A proline on an exposed loop is the most distinctive residue of this site on a bacterial Nudix hydrolase domain-containing protein. The starting design, a 94-residue helical minibinder, gathers its side chains around that ring. All structures and outcomes here are computed, so experiments could tell a different story.

Target: MKDLTLEIAEGKLNIRVAAWIEYEDQILVSTFPDGSISLVGGRLKFSETTLEGVQREVLEETGEDFNSPVLFAIVENFFYDPIVDKHFHEFLYIYKGQIQTKASYVDDSSAAQVISWMPKSEIKLLKPDVLSDLALRSSDHVVHLVNLESR

Starting design: DDDDRRRRDRREVAALMRELHRPNDRRELAKIMKFVYESALKRLRNPKSAEEELEKDAEEVHKEYGVDPELILKLFKAMRKMLEDDDDFRYYRR

The two are predicted to dock like this:
């Protein structure tokens, strides 16, 4: 299946899914080769729901089932990537849920990344920066955030 | 084929990142990777980089973070190879 992404003259449209997974004041994160830190997740594929997408990504990247997922936040993410010289218009769907706790996880995806637990005290390291607003929010209502880095 | 080569190159970088990663040291890993990535990208844009320049960069990482410079050199070389295989010099988070 293909990623649900679209490129036009003005920039690139992405739809991404991510998992907010907490355990004992830690949050599960990916560290990428450029040093960025993000939630476990990836781009939504054509013909899958956001729930199906986040379950697939968590299974691929951790080898664990994503338990009791609930939609937690939707982020409108506007940024510029100087490497590809494009503006990005991104919708990020974040589901809150759990996985089994392990010392390390088997990542069967094609991404170069390291999956690990990060203390929530370091939440400001997450990209996009607006995600730090979620650290104290409950999942009773879907949170809507806008990250306006660049348009 | 090219897809298999790119996957192998990504796995090599990931394995070196895991070797570099120490428990409770997330922030340090991220800083090291940012330095290595920016240096590797800079040298892709200037292909006449000498081996000595990479050794100096690895020694700088060693001085700042106490990491084995041989491990850092392996990471530089693997990163450069991975970036050379990427058509638009961008990776996508999965």
């Amino acid at each position: 299946m293909k990623d649900l992404t679209l490129e036009i003259a003005e920039g690139k449209l992405n739809i991404r899914v991510a998992a907010w997974i907490e355990y004992e004041d830690q949050i599960l994160v990916s560290t990428f080769p450029d040093g960025s830190i993000s939630l476990v997740g990836g781009r939504l594929k054509f013909s899958e729901t956001t729930l199906e997408g986040v379950q697939r990504e968590v299974l691929e990247e951790t080898g664990e089932d994503f338990n009791s997922p609930v939609l937690f936040a939707i982020v409108e993410n506007f940024f510029y990537d100087p490497i590809v010289d494009k503006h990005f218009h991104e919708f990020l769907y974040i589901y809150k849920g759990q996985i089994q706790t392990k010392a390390s996880y088997v990542d069967d995806s094609s991404a170069a990344q390291v999956i690990s637990w990060m203390p929530k005290s370091e939440i400001k390291l997450l990209k996009p920066d607006v995600l730090s607003d979620l650290a104290l929010r409950s999942s009773d209502h879907v949170v809507h955030l806008v990250n306006l880095e660049s348009r | 084929d090219d897809d298999d080569r790119r996957r192998r190159d990504r796995r090599e970088v990931a394995a070196l990142m895991r070797e570099l990663h120490r428990p409770n040291d997330r922030r340090e890993l991220a800083k090291i990777m940012k330095f290595v990535y920016e240096s590797a990208l800079k040298r892709l844009r200037n292909p006449k980089s000498a081996e000595e320049e990479l050794e100096k960069d690895a020694e700088e990482v060693h001085k700042e973070y106490g990491v084995d410079p041989e491990l850092i050199l392996k990471l530089f070389k693997a990163m450069r190879k991975m970036l050379e295989d990427d058509d638009d010099f961008r990776y996508y988070r999965r």

## Arg7Leu + Met17Tyr

This mutant is predicted to destabilize the complex severely, and no reliable pose emerges. The binder's Arg7 only grazes target Ser110, but its Met17, on helix 1, nestles against Thr31, Phe32, Val114 and that proline, Pro33. A rigid tyrosine may not fit where flexible methionine does.

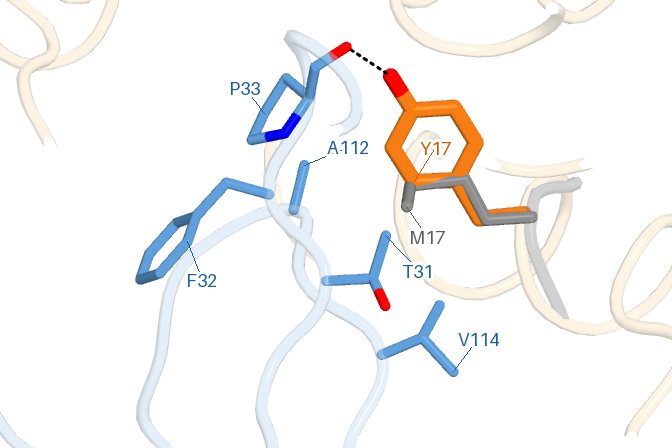
Met17Tyr beside target Thr31, Phe32, Pro33 and Val114, with the old side chain gray, the new one orange and target residues blue. Here and below, any dashes link polar atoms that lie close in one sampled model; the text follows the consensus of the predictions, so the two can differ.

## Arg27Glu + Phe89Leu

The modelled interaction is strengthened, and both changes are carried forward. On helix 2, Glu27 touches target Leu125 just as arginine does. In the binder's tail, Leu89 rests against target Ile83, which phenylalanine only skims. Better hydrophobic contact may help, but neither change is tested alone.

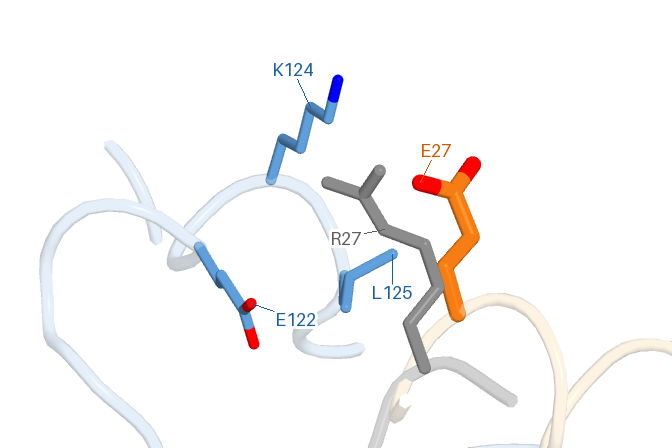
Arg27Glu with target Glu122, Lys124 and Leu125.

## Met17Val + Arg93Tyr

With these in place, the binder is predicted to underperform the best design so far. Short, branched Val17 reaches only target Val114, giving up Thr31, Phe32 and Pro33. In the tail, Tyr93 cannot keep arginine's salt bridge to target Glu149. Either loss could matter.

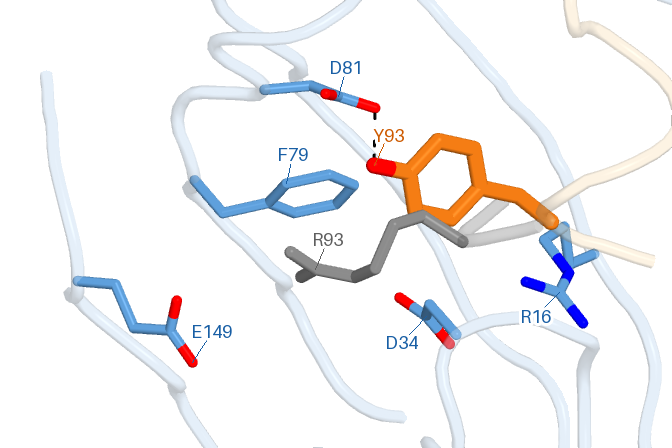
Arg93Tyr with target Arg16, Asp34 and Glu149.

## Arg18Phe + Met79Phe

Versus the best design so far, this mutant is expected to bind far worse. Position 18 still touches target Val114, and position 79, on helix 4, still touches Pro33. The contacts don't explain the drop.

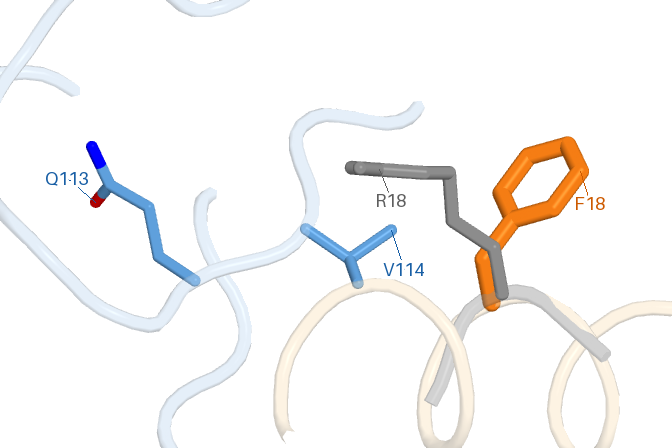
Arg18Phe with target Gln113 and Val114.

## Arg90Phe + Arg94Ile

These tail changes leave predicted binding on par with the best design so far. Phe90 trades a like-charge approach to target Arg43 for packing against Lys12, Arg43, Val84 and Phe88. Ile94 shifts to Ser38 and Lys127, escaping the positive Arg16 but losing Phe32 and a hydrogen bond to Gly41's backbone. Gains and losses may cancel.

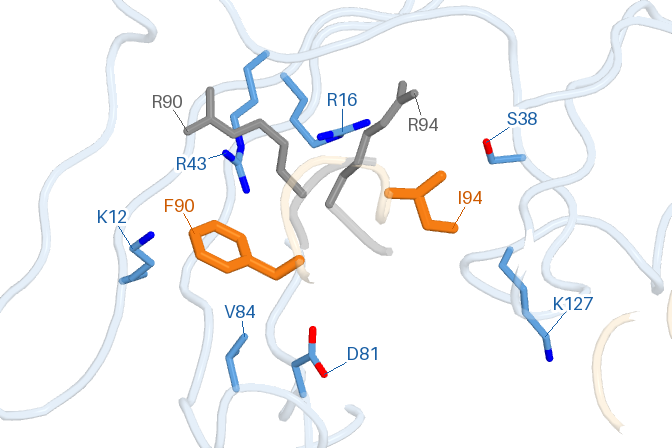
Arg90Phe and Arg94Ile with target Lys12, Arg16, Ser38, Arg43, Val84 and Lys127.

## Met17Gln + Leu89Phe

This mutant probably binds worse, going by the prediction. Gln17 keeps target Thr31 and Val114 but loses Phe32 and Pro33, suggesting that a polar group suits this patch poorly even at methionine's length. The restored Phe89 leaves target Ile83 for Pro33, Ala111 and Ala112, and may share the blame.

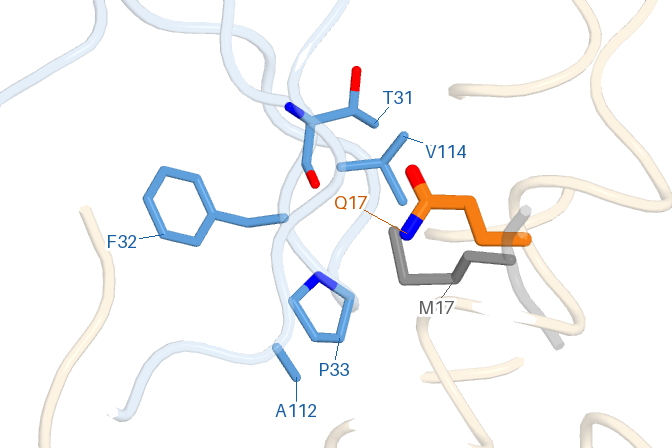
Met17Gln with target Thr31, Phe32, Pro33 and Val114.

## Arg26Glu + Glu27Asp

The computed outcome is a greatly destabilized complex with no dependable pose. The binder's Arg26, on helix 2, lies against target Ile37, Met118 and Leu125, hydrogen-bonds to Ser116 and Trp117's backbone, and forms a salt bridge with Glu122. Glutamate would plausibly turn that attraction into repulsion. Asp27 also shortens the side chain touching Leu125.

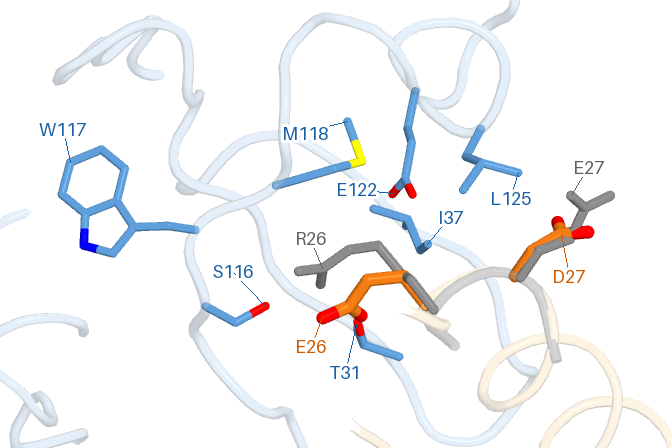
Arg26Glu and Glu27Asp laid onto the earlier design's pose, with target Ile37, Ser116, Met118, Glu122 and Leu125.

## Arg11Lys + Arg26Asn

The predicted interaction is strengthened, making this the best design so far. On helix 1, Lys11 hydrogen-bonds to the backbone of target Ser109, whereas arginine has no lasting contact. Neutral Asn26 keeps target Ser116 and Met118, and its backbone hydrogen-bonds to Glu122. The salt bridge therefore looks dispensable, though the credit can't be divided.

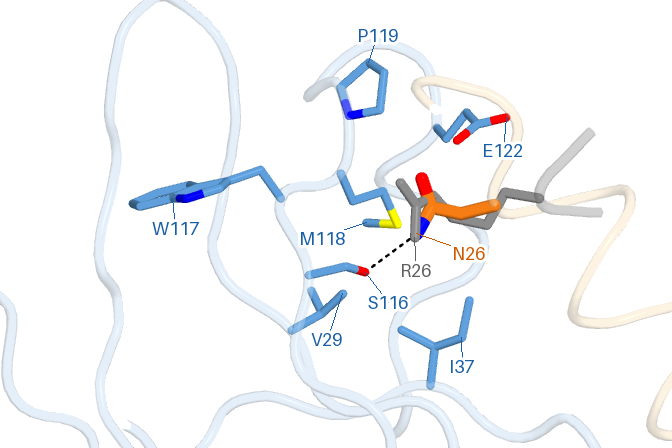
Arg26Asn with target Ser116, Met118 and Glu122.

## Arg7Thr + Asn26Tyr

With this pair, the binder is predicted to match the best design so far. Thr7 settles against target Ser110, which arginine only brushes. Tyr26 adds target Ile37, Pro119 and a hydrogen bond to Trp117's backbone, while the binder's Leu29 and Tyr37 lose Thr31 and Ile83 respectively. Position 26 seems to accept very different sizes.

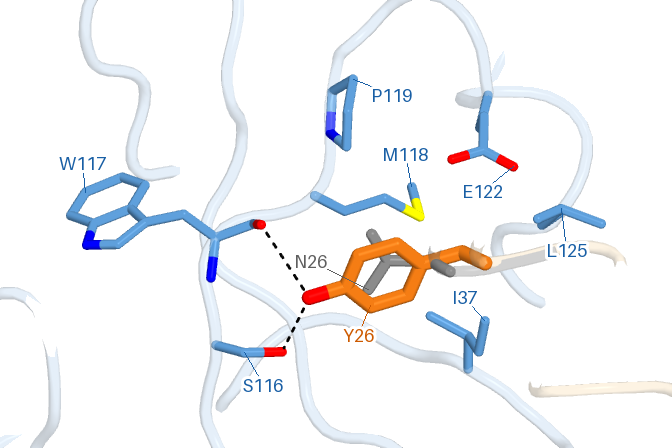
Asn26Tyr with target Ile37, Ser116, Trp117, Met118 and Pro119.

## Glu27Asp + Ala30Gly

Versus the best design so far, this mutant is expected to bind about equally well. Asp27 keeps target Leu125 and avoids glutamate's close approach to Glu122, while Gly30, also on helix 2, gives up alanine's contact with Ile37. Since Asp27 is tolerated here, Glu26 is the likelier cause of the earlier collapse.

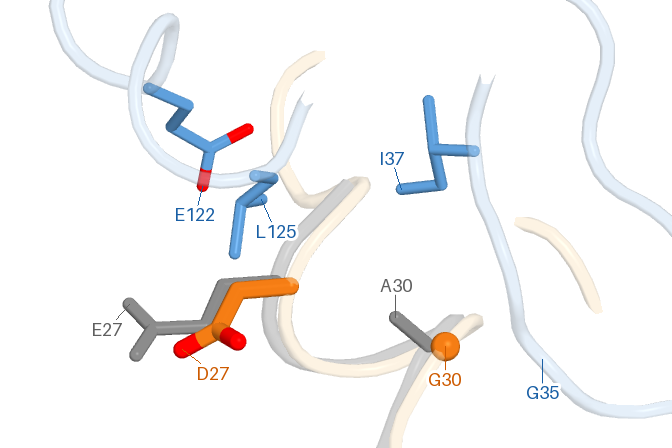
Glu27Asp and Ala30Gly with target Gly35, Ile37, Glu122 and Leu125.

## Lys11Leu + Leu89Met

In predicted binding, this mutant is level with the best design so far. Leu11 cannot make lysine's hydrogen bond to target Ser109, while Met89 keeps Ile83 and adds Val84. The binder's Arg7 gains a hydrogen bond to Ser110, and its Tyr91 reaches Pro33 and Ala112, which may compensate.

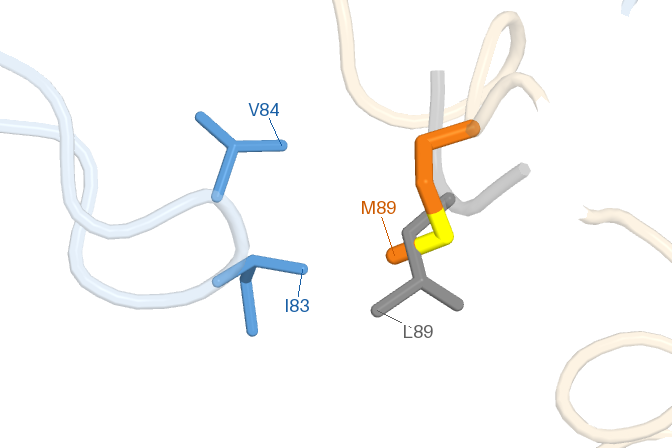
Leu89Met with target Ile83 and Val84.

## Met17Phe + Arg90Ile

This mutant probably binds far worse, according to the model. Phe17 retains only target Pro33, and the binder's Val13 and Leu29 lose Pro33 and Thr31 respectively, as though the ring wedges the surfaces apart. Ile90 loses target Val84 and merely grazes Ile83. With phenylalanine tolerated at 90, and other Met17 replacements faring poorly, position 17 is the stronger suspect.

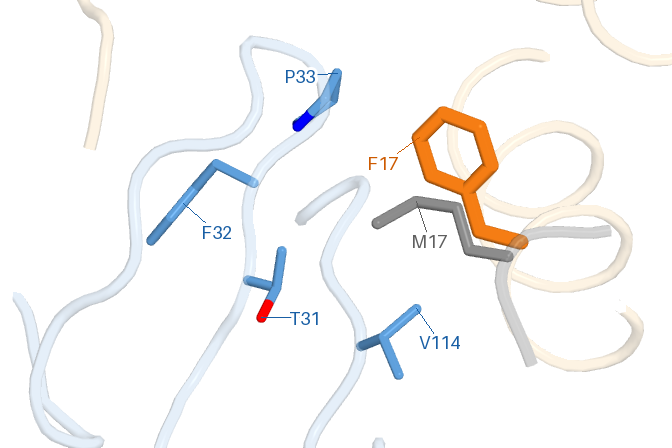
Met17Phe with target Thr31, Phe32, Pro33 and Val114.

## Leu29Phe + Arg90Pro

The pair is predicted to stabilize the complex and is carried forward. On helix 2, Phe29 meets target Thr31 as leucine does, with a broader side chain. Pro90 hardly touches the target, but removes a positive charge near Lys12 and may stiffen the tail. The binder's Arg7 also gains a salt bridge to Asp108, although Asn26 loses its hydrogen bond to Ser116. Which change helps is unresolved.

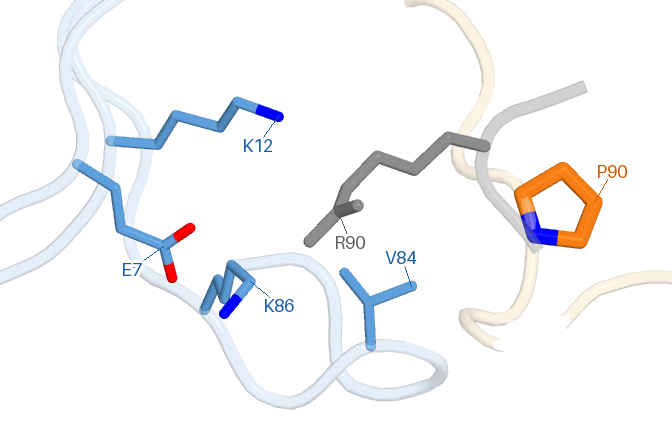
Arg90Pro with target Lys12, Val84 and Lys86.

## Phe76His + Tyr92Met

The modelled interaction is preserved at about the same strength. Position 76, on helix 4, has no lasting target contact either way. In the tail, Met92 keeps tyrosine's contacts with target Phe32 and Pro33 but drops Asp34, so an aromatic ring seems optional here.

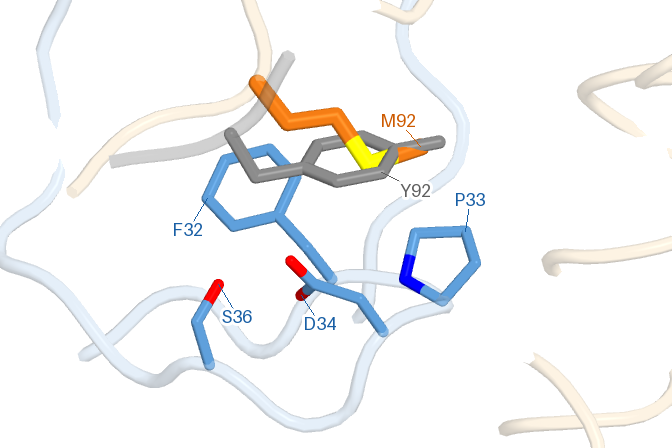
Tyr92Met with target Phe32, Pro33 and Asp34.

## Asp1Gly + Ala15Ser

With these in place, the binder is expected to match the best design so far. Neither the N-terminal residue nor position 15 on helix 1 steadily touches the target, before or after.

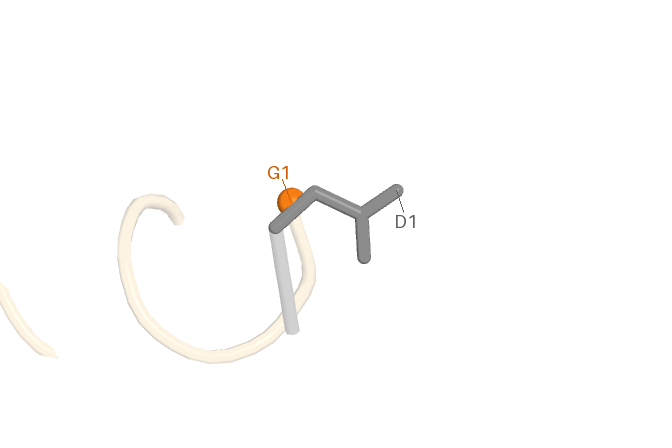
Asp1Gly, with no target residue near enough to draw.

## What this target wants

The overall best carries Arg11Lys + Arg26Asn + Arg27Glu + Leu29Phe + Phe89Leu + Arg90Pro. It is predicted to bind far better than the start, with a confidently modelled interface.

Final design: DDDDRRRRDRKEVAALMRELHRPNDNEEFAKIMKFVYESALKRLRNPKSAEEELEKDAEEVHKEYGVDPELILKLFKAMRKMLEDDDDLPYYRR

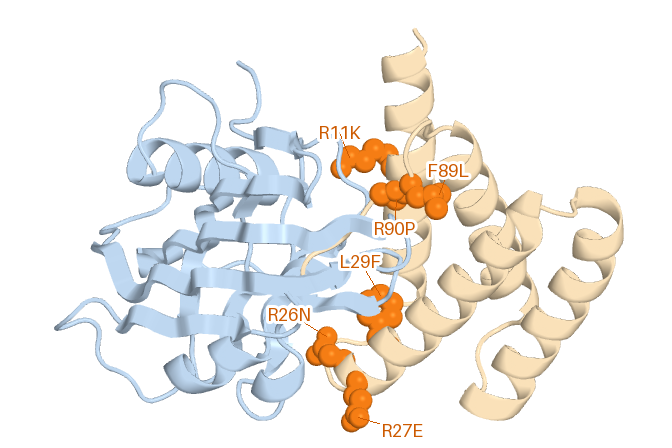
The final complex, target pale blue and binder pale orange, with side chains that differ from the start as orange spheres.

The predictions favor a largely hydrophobic cradle for target Pro33, formed by the binder's Val13, Met17, Met33, Tyr37, Met79, Met82 and Tyr92, with Phe29 against Thr31 nearby. Position 17 appears to need a long, flexible, nonpolar side chain: every mutant with a shorter, polar or aromatic one fares worse, though each carries a second change.

Around this core, the favored design uses Arg7, Arg10 and Lys11 to engage the target's loop from Asp107 to Ala112, though 7 and 11 tolerate some uncharged replacements. Position 26 does well with neutral asparagine or tyrosine. The tail is fairly permissive, accepting leucine or methionine at 89 and proline or phenylalanine at 90.

The predictions argue against replacing Met17, placing glutamate at 26 beside target Glu122, or putting phenylalanine at both 18 and 79.